# Nanobody variants against adenosylmethionine decarboxylase

The target is adenosylmethionine decarboxylase from Rhodobacterales.

Target sequence: MDQFIPGTHLLIDHRGGKGMTDAALLEKVMRGAAEAAGATVLSAHFHSFPDRAGVTGVLLLAESHISVHTWPEHDYAAFDIFVCGEGTGKKAADYLARALLPDWTQIRAVQRNHFSHPVS

Starting nanobody (VHH) sequence: EVQLVESGGGVVQPGGSLRLSCAASGFTIDGLNLYWYRQAAGIERELIASIDDDDDTDYVDSVKGRFTISRDNSENTMYLQMNSLRAEDTGLYYCATYAPRGTISPKVWGQGTLVTVSS

Structure prediction before any mutation:
């Protein structure tokens, strides 16, 4: 019987937030989000796109990862938070909203290694 | 309609106390993270205190030990107790939250309540 539950994956949409063109700010905020979740940062990689001024980036964590991709031309940023432990990903998501101040957010949670009924 | 309304602001002498309230209508605050911001003349709003759905609190250094954020889910209201007030605490105080509407959570602000600290 499979009892291993690695955690919940949070897919986060921000509209109207800060930092969409600022890789350094995004790294600083995402490191703060990792700390809020009690996660340990192993390494980080961020890239700024010169044409669109967008940013893509990832923090590698001992507990998994956090990533971002921004579309400044659409006033939009996508974050992906995967951190083990119940409720810890939410703390990171809350930190992102508190620091980046989007006009609104949307969060979808997907539990990994969880099997649901084939028909709902 | 979704609304936050602040109250409790006023004029107070340095060293005095005020208690701000933020009443929500059109949604429940239970399960939400709640925030107090302030805006002094000529500067942007700054976050000063937060309380999450587990009642964990966080404060900026300039208010730690003097201000206390709290919530009462049964009254659908949050509070900011402000003690040992200083002149630099003068400003407009706003409450805020991300209030869910279906799958999205728009940011909701109150209109603000003015706190003036003067001798």
């Amino acid at each position: 019987m499979d009892q291993f539950i690695p955690g919940t994956h949070l897919l986060i949409d921000h509209r109207g937030g800060k930092g969409m063109t600022d890789a350094a700010l995004l790294e600083k905020v995402m490191r703060g989000a990792a700390e809020a979740a009690g996660a340990t940062v192993l390494s980080a990689h961020f890239h700024s796109f010169p044409d669109r001024a967008g940013v893509t980036g990832v923090l590698l964590l001992a507990e998994s990862h956090i990533s971002v991709h921004t579309w400044p031309e659409h006033d939009y940023a996508a974050f992906d938070i995967f951190v083990c432990g119940e409720g810890t990903g939410k703390k990171a998501a809350d930190y992102l909203a508190r620091a980046l101040l989007p006009d609104w957010t949307q969060i979808r949670a997907v539990q990994r290694n969880h099997f649901s009924h084939p028909v709902s | 309609e979704v609304q936050l309304v602040e109250s409790g602001g006023g004029v107070v002498q340095p060293g005095g106390s005020l208690r701000l309230s933020c009443a929500a209508s059109g949604f429940t605050i239970d399960g939400l993270n709640l925030y107090w911001y302030r805006q002094a003349a000529g500067i942007e709003r700054e976050l000063i205190a937060s309380i999450d759905d587990d009642d964990d609190t966080d404060y900026v250094d300039s208010v730690k030990g003097r201000f206390t954020i709290s919530r009462d889910n049964s009254e659908n209201t949050m509070y900011l107790q402000m003690n040992s007030l200083r002149a630099e605490d003068t400003g407009l105080y706003y409450c805020a939250t991300y209030a869910p509407r279906g799958t999205i959570s728009p940011k909701v602000w109150g209109q603000g309540t003015l706190v003036t600290v003067s001798s």

All structures and binding outcomes described here are computed predictions, not measurements.

## 1. K107→L

Computationally, the binder carrying K107→L in CDR3 binds far better than the starting design, and it becomes the reference for comparison. Lysine hydrogen-bonds to the backbone of target L101, whereas leucine packs against that residue. Packing and backbone pairing with target D103 persist.

Elsewhere, binder Y37 and Y98 gain hydrogen bonds to the backbones of target R98 and A97, respectively, and binder W109 now meets target L101. Leucine probably helps the binder settle around this hydrophobic spot.

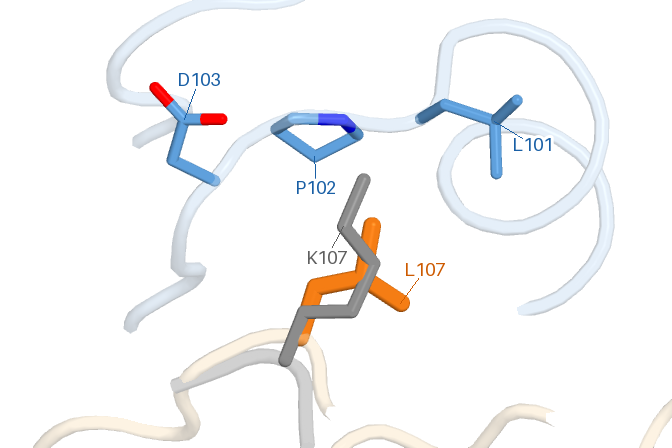
K107→L beside target L101, P102 and D103, with the old side chain gray, the new one orange and target residues blue. The close-ups each come from a single predicted structure, whose polar contacts are dashed; only those that persist from model to model count as bonds in the text.

## 2. N33→K

Should N33→K be made in CDR1, recognition of the target is predicted to deteriorate sharply. Asparagine hydrogen-bonds to and rests against D94 on a target helix, but the lysine variant cannot be placed reliably. Although its charge complements aspartate, lysine may be too long for this close contact.

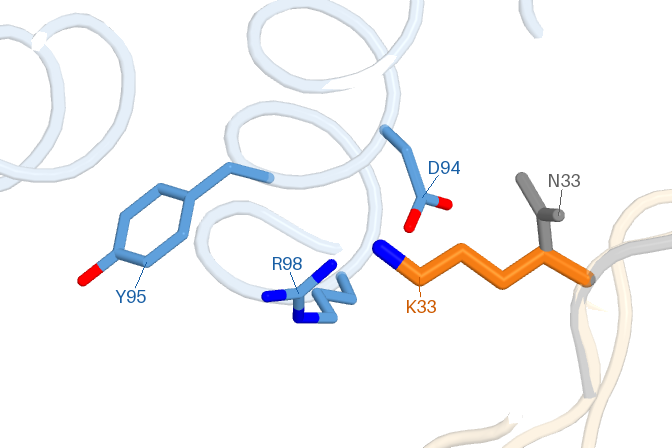
N33→K overlaid on the reference pose, with target D94, Y95 and R98.

## 3. S105→F

When S105→F is introduced into CDR3 of the reference, predicted binding declines steeply. Serine pairs with T105 in a target strand through backbone hydrogen bonding. With phenylalanine, no dependable complex emerges, suggesting that a bulky ring is hard to accommodate where the backbones meet.

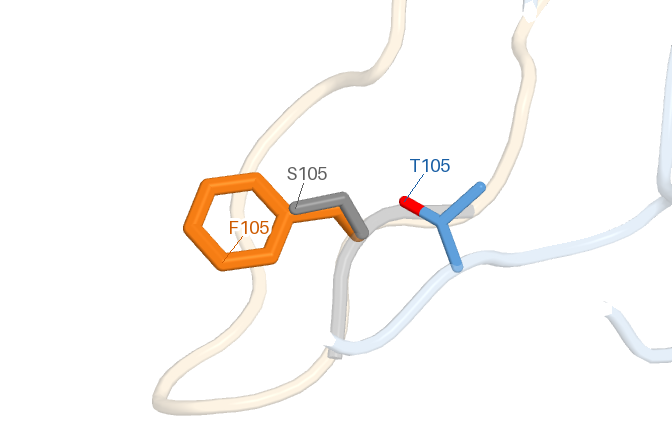
S105→F overlaid on the reference pose, with target T105.

## 4. N33→H

In the prediction, the binder carrying N33→H binds less favorably than the reference. Histidine retains asparagine's hydrogen bond and packing with target D94, so the contacts alone do not explain the decline.

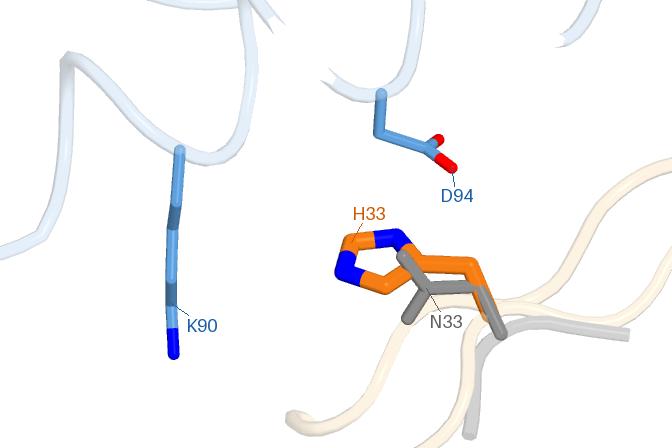
N33→H beside target K90 and D94.

## 5. L107→N

Should L107→N be made, recognition is expected to worsen greatly. Leucine lies against target L101 and D103, while the asparagine variant has no trustworthy placement. Because these side chains are broadly similar in size, the loss of nonpolar surface is a likely cause.

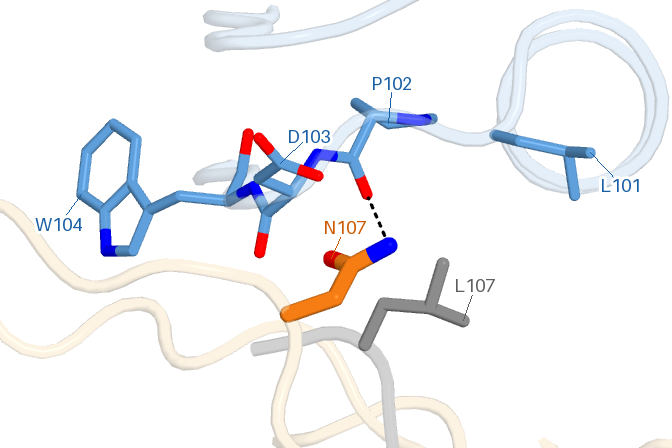
L107→N beside target L101, P102, D103 and W104.

## 6. L107→G

When L107→G is introduced, modelled binding falls far below that of the reference. Glycine removes the side chain that touches target L101 and D103, and the binder's position becomes uncertain. Added flexibility may also undermine backbone pairing with target D103.

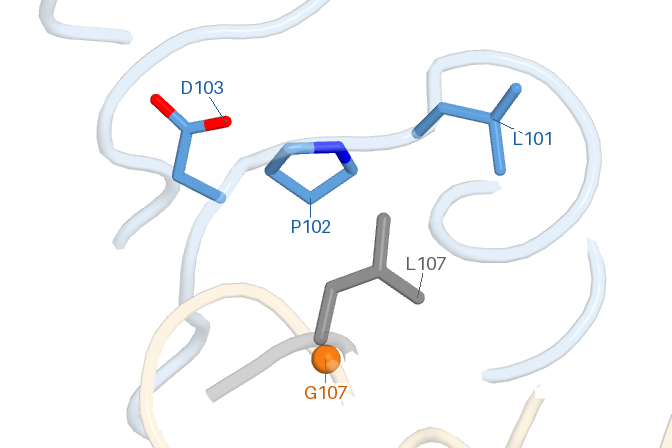
L107→G overlaid on the reference pose, with target L101, P102 and D103.

## 7. N33→D

Computationally, the binder carrying N33→D binds much less favorably than the reference. Asparagine's amide can donate a hydrogen bond to target D94, whereas aspartate offers a negative charge in nearly the same shape. No reliable arrangement is found, plausibly because the carboxylates repel each other.

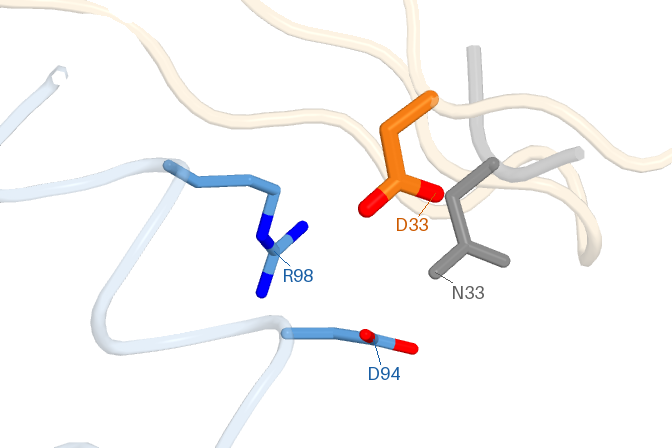
N33→D beside target D94 and R98.

## 8. S105→L

Should S105→L be made, predicted recognition will deteriorate markedly. Leucine preserves backbone pairing with target T105 and adds packing against it. However, binder D52 and D56 lose their salt bridges to target K91, and binder Y98 loses its hydrogen bond to the backbone of target A97. The larger side chain may shift the binder, gaining a local contact at the expense of distant ones.

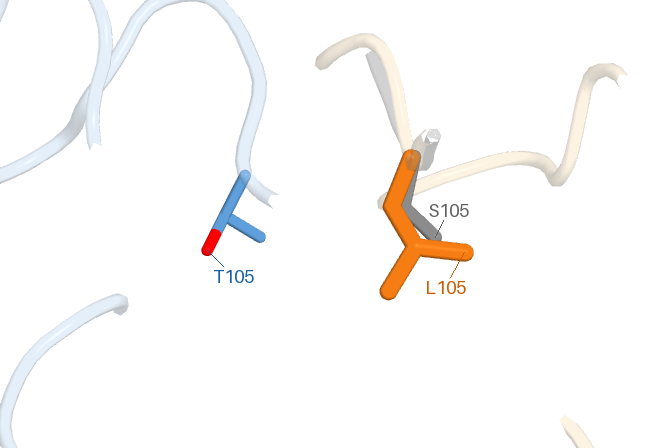
S105→L beside target T105.

## 9. L107→P

When L107→P is introduced, computed binding drops severely. Leucine both packs against the target and pairs with the backbone of target D103. Proline lacks a backbone amide hydrogen and restricts the chain's shape, either of which could explain why no convincing complex forms.

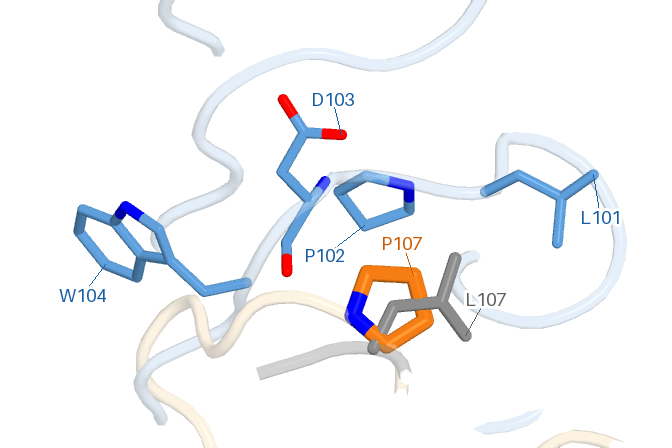
L107→P overlaid on the reference pose, with target L101, P102, D103 and W104.

## 10. Y98→V

The binder carrying Y98→V in CDR3 is predicted to bind far worse than the reference. Tyrosine lies across target A97, P102 and T105 and hydrogen-bonds to the backbones of A97 and P102. The valine variant cannot be positioned with confidence; its short, branched side chain probably fails to span this surface.

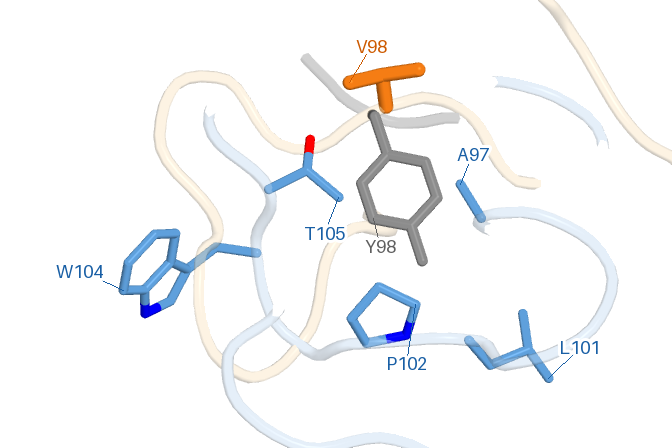
Y98→V overlaid on the reference pose, with target residues including A97, P102 and T105.

## 11. Y98→R

Should Y98→R be made, recognition is predicted to suffer greatly. Arginine keeps tyrosine's hydrogen bonds to the target backbone and its packing against target P102 and T105, and binder S50 gains a hydrogen bond to target R98. Yet packing against target A97 disappears, as does that of binder L107 against target L101 and D103. Polar contacts apparently cannot compensate for the poorer fit.

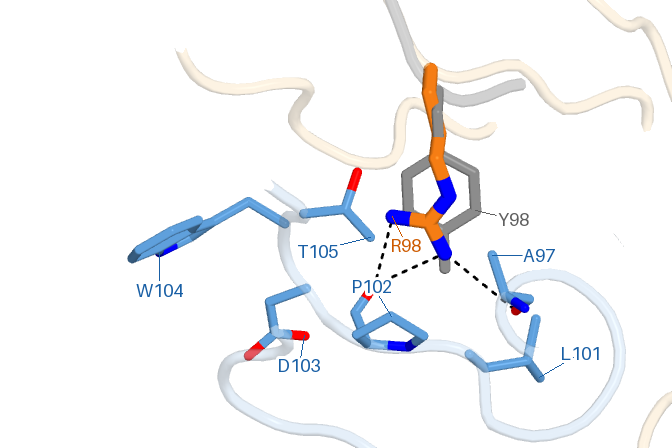
Y98→R with target residues including A97, L101, P102 and T105.

## 12. Y98→N

When Y98→N is introduced, predicted binding declines sharply. Tyrosine's broad contact with target A97, P102 and T105 gives way to an ill-defined complex. Asparagine can form hydrogen bonds but is probably too small and polar to replace the ring.

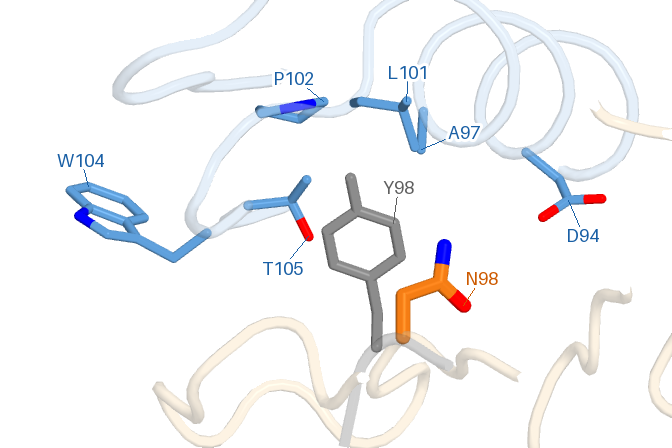
Y98→N overlaid on the reference pose, with target residues including A97, P102 and T105.

## 13. P106→K

Computationally, the binder carrying P106→K in CDR3 binds more favorably than the reference. Proline only grazes target D103 and W104, whereas lysine packs against W104, and binder R101 now does so too. Long, positively charged side chains often suit a tryptophan ring, although releasing proline's backbone constraint could also contribute. This variant, containing K107→L and P106→K, becomes the reference.

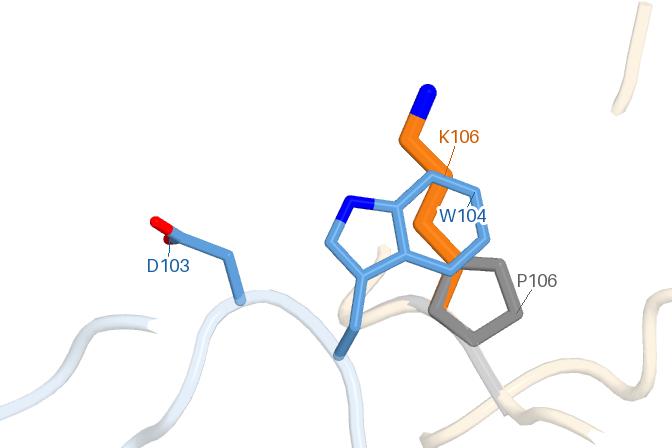
P106→K beside target D103 and W104.

## 14. S105→A

Should S105→A be made, recognition is expected to continue essentially unaltered. Alanine maintains backbone pairing with target T105, so the serine hydroxyl appears dispensable. Taken with the phenylalanine and leucine variants, this suggests that small size is what matters here. The reference keeps serine.

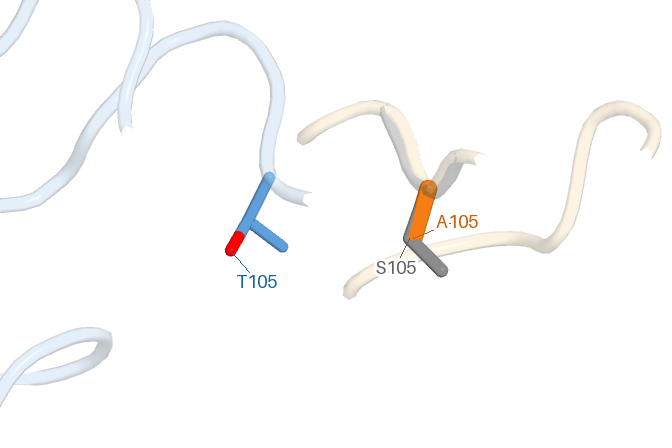
S105→A beside target T105.

## 15. N33→D

When N33→D is introduced into the reference that now carries K106, predicted binding again declines steeply. Aspartate forms a salt bridge with target K90, but replaces the hydrogen bond to target D94 with a close approach of like charges. Binder Y35 also loses its hydrogen bond and packing with target D94, and binder D52 loses its salt bridge to target K91. Repulsion and these losses seem to outweigh the new attraction.

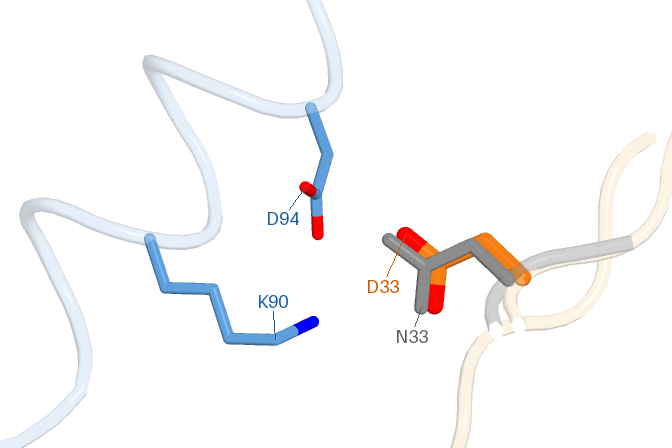
N33→D beside target K90 and D94.

## 16. I104→R

In the model, the binder carrying I104→R in CDR3 binds comparably to the reference. Arginine lies against target W104 and Q106 as isoleucine does, perhaps using the nonpolar part of its side chain. The change is not carried forward.

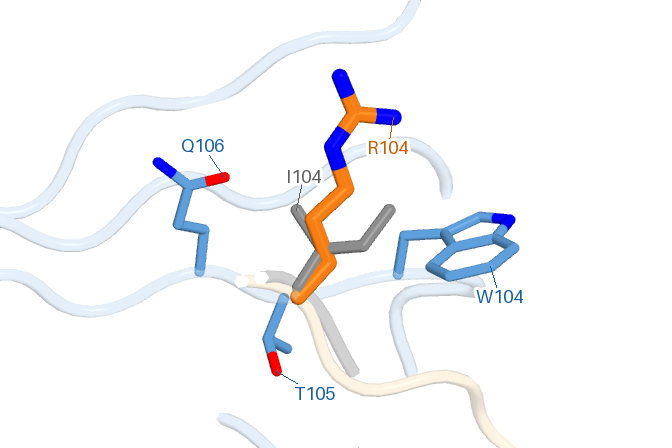
I104→R beside target W104, T105 and Q106.

## 17. Y98→L

Should Y98→L be made, recognition is predicted to deteriorate severely. Leucine still touches target T105 but loses tyrosine's packing against target A97 and P102, along with the hydrogen bond to the P102 backbone. Binder L107 gains contact with target P102 without rescuing the variant. Hydrophobicity alone therefore seems insufficient at binder position 98.

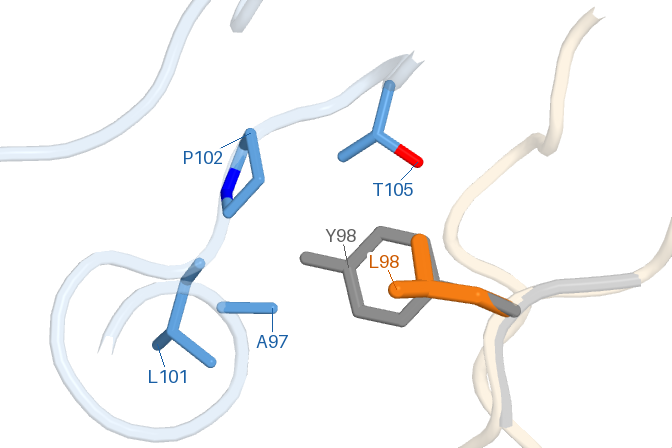
Y98→L beside target A97, L101, P102 and T105.

## 18. Y98→F

When Y98→F is introduced, predicted binding holds roughly steady. Phenylalanine gives up the hydrogen bond to the backbone of target P102 but preserves packing against target A97, P102 and T105, while binder L107 gains contact with target P102. The aromatic ring thus appears to matter more than the hydroxyl. The reference retains tyrosine.

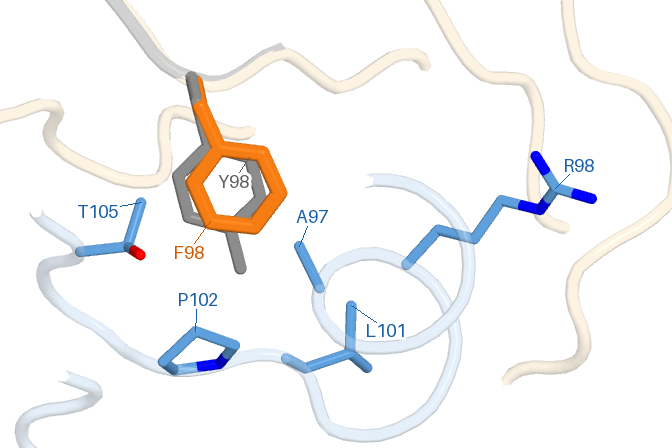
Y98→F with target residues including A97, P102 and T105.

## 19. L107→Y

Computationally, the binder carrying L107→Y binds far less favorably than the reference. Leucine fits against target L101 and D103, whereas tyrosine leaves the binding arrangement unresolved. Its large, rigid ring may exceed the space available.

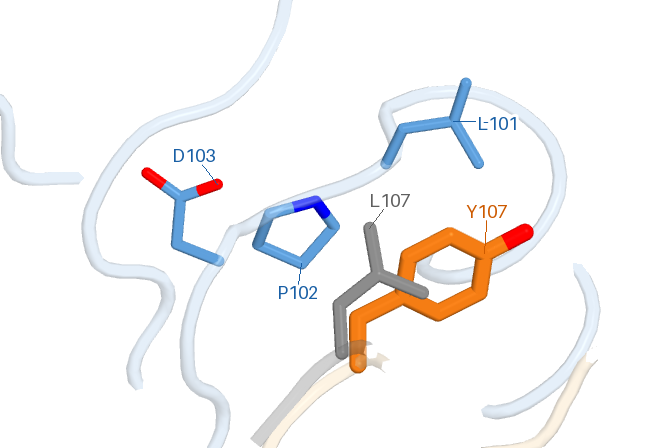
L107→Y beside target L101, P102 and D103.

## Overall best design

The best design is variant 13, which combines K107→L and P106→K. It is predicted to bind far better than the starting nanobody, and its interface is modelled with confidence.

Final sequence: EVQLVESGGGVVQPGGSLRLSCAASGFTIDGLNLYWYRQAAGIERELIASIDDDDDTDYVDSVKGRFTISRDNSENTMYLQMNSLRAEDTGLYYCATYAPRGTISKLVWGQGTLVTVSS

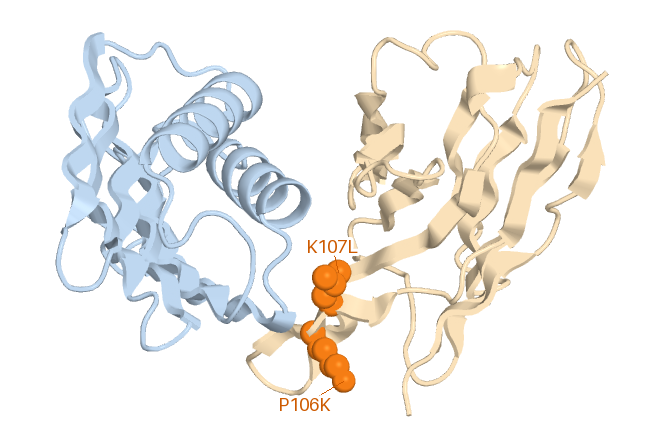
The whole final complex, with the target pale blue, the binder pale orange and the side chains changed by K107→L and P106→K as orange spheres.

## What this target wants from a binder

The predictions favor a CDR3 that follows the target's loop and strand from L101 to Q106, with binder positions 105 and 107 pairing with the backbones of target T105 and D103. At binder position 107, the medium-sized, aliphatic leucine fares far better than lysine, asparagine, glycine, proline or tyrosine. It joins framework residues Y37 and W109 around target L101. Binder position 98 favors an aromatic ring, tyrosine or phenylalanine, spanning target A97, P102 and T105; valine, leucine, asparagine and arginine are poor substitutes.

Binder position 105 is best kept small, as serine or alanine. At binder position 106, lysine against target W104 is preferred to proline, while binder position 104 accepts either isoleucine or arginine.

Along the target helix, the predictions favor a compact, neutral hydrogen-bonding residue at binder position 33, facing target D94. Asparagine does better than histidine and far better than lysine or aspartate. Binder Y35 and L47 add packing against this helix. In CDR2, D53 forms a salt bridge with target K90, D52 and D56 with target K91, and D58 with target R98, although no variant tests these supporting residues directly.

Overall, the predictions argue against bulk at binder position 105, negative charge beside target D94, and changes that gain a local contact while disturbing the packing or salt bridges elsewhere.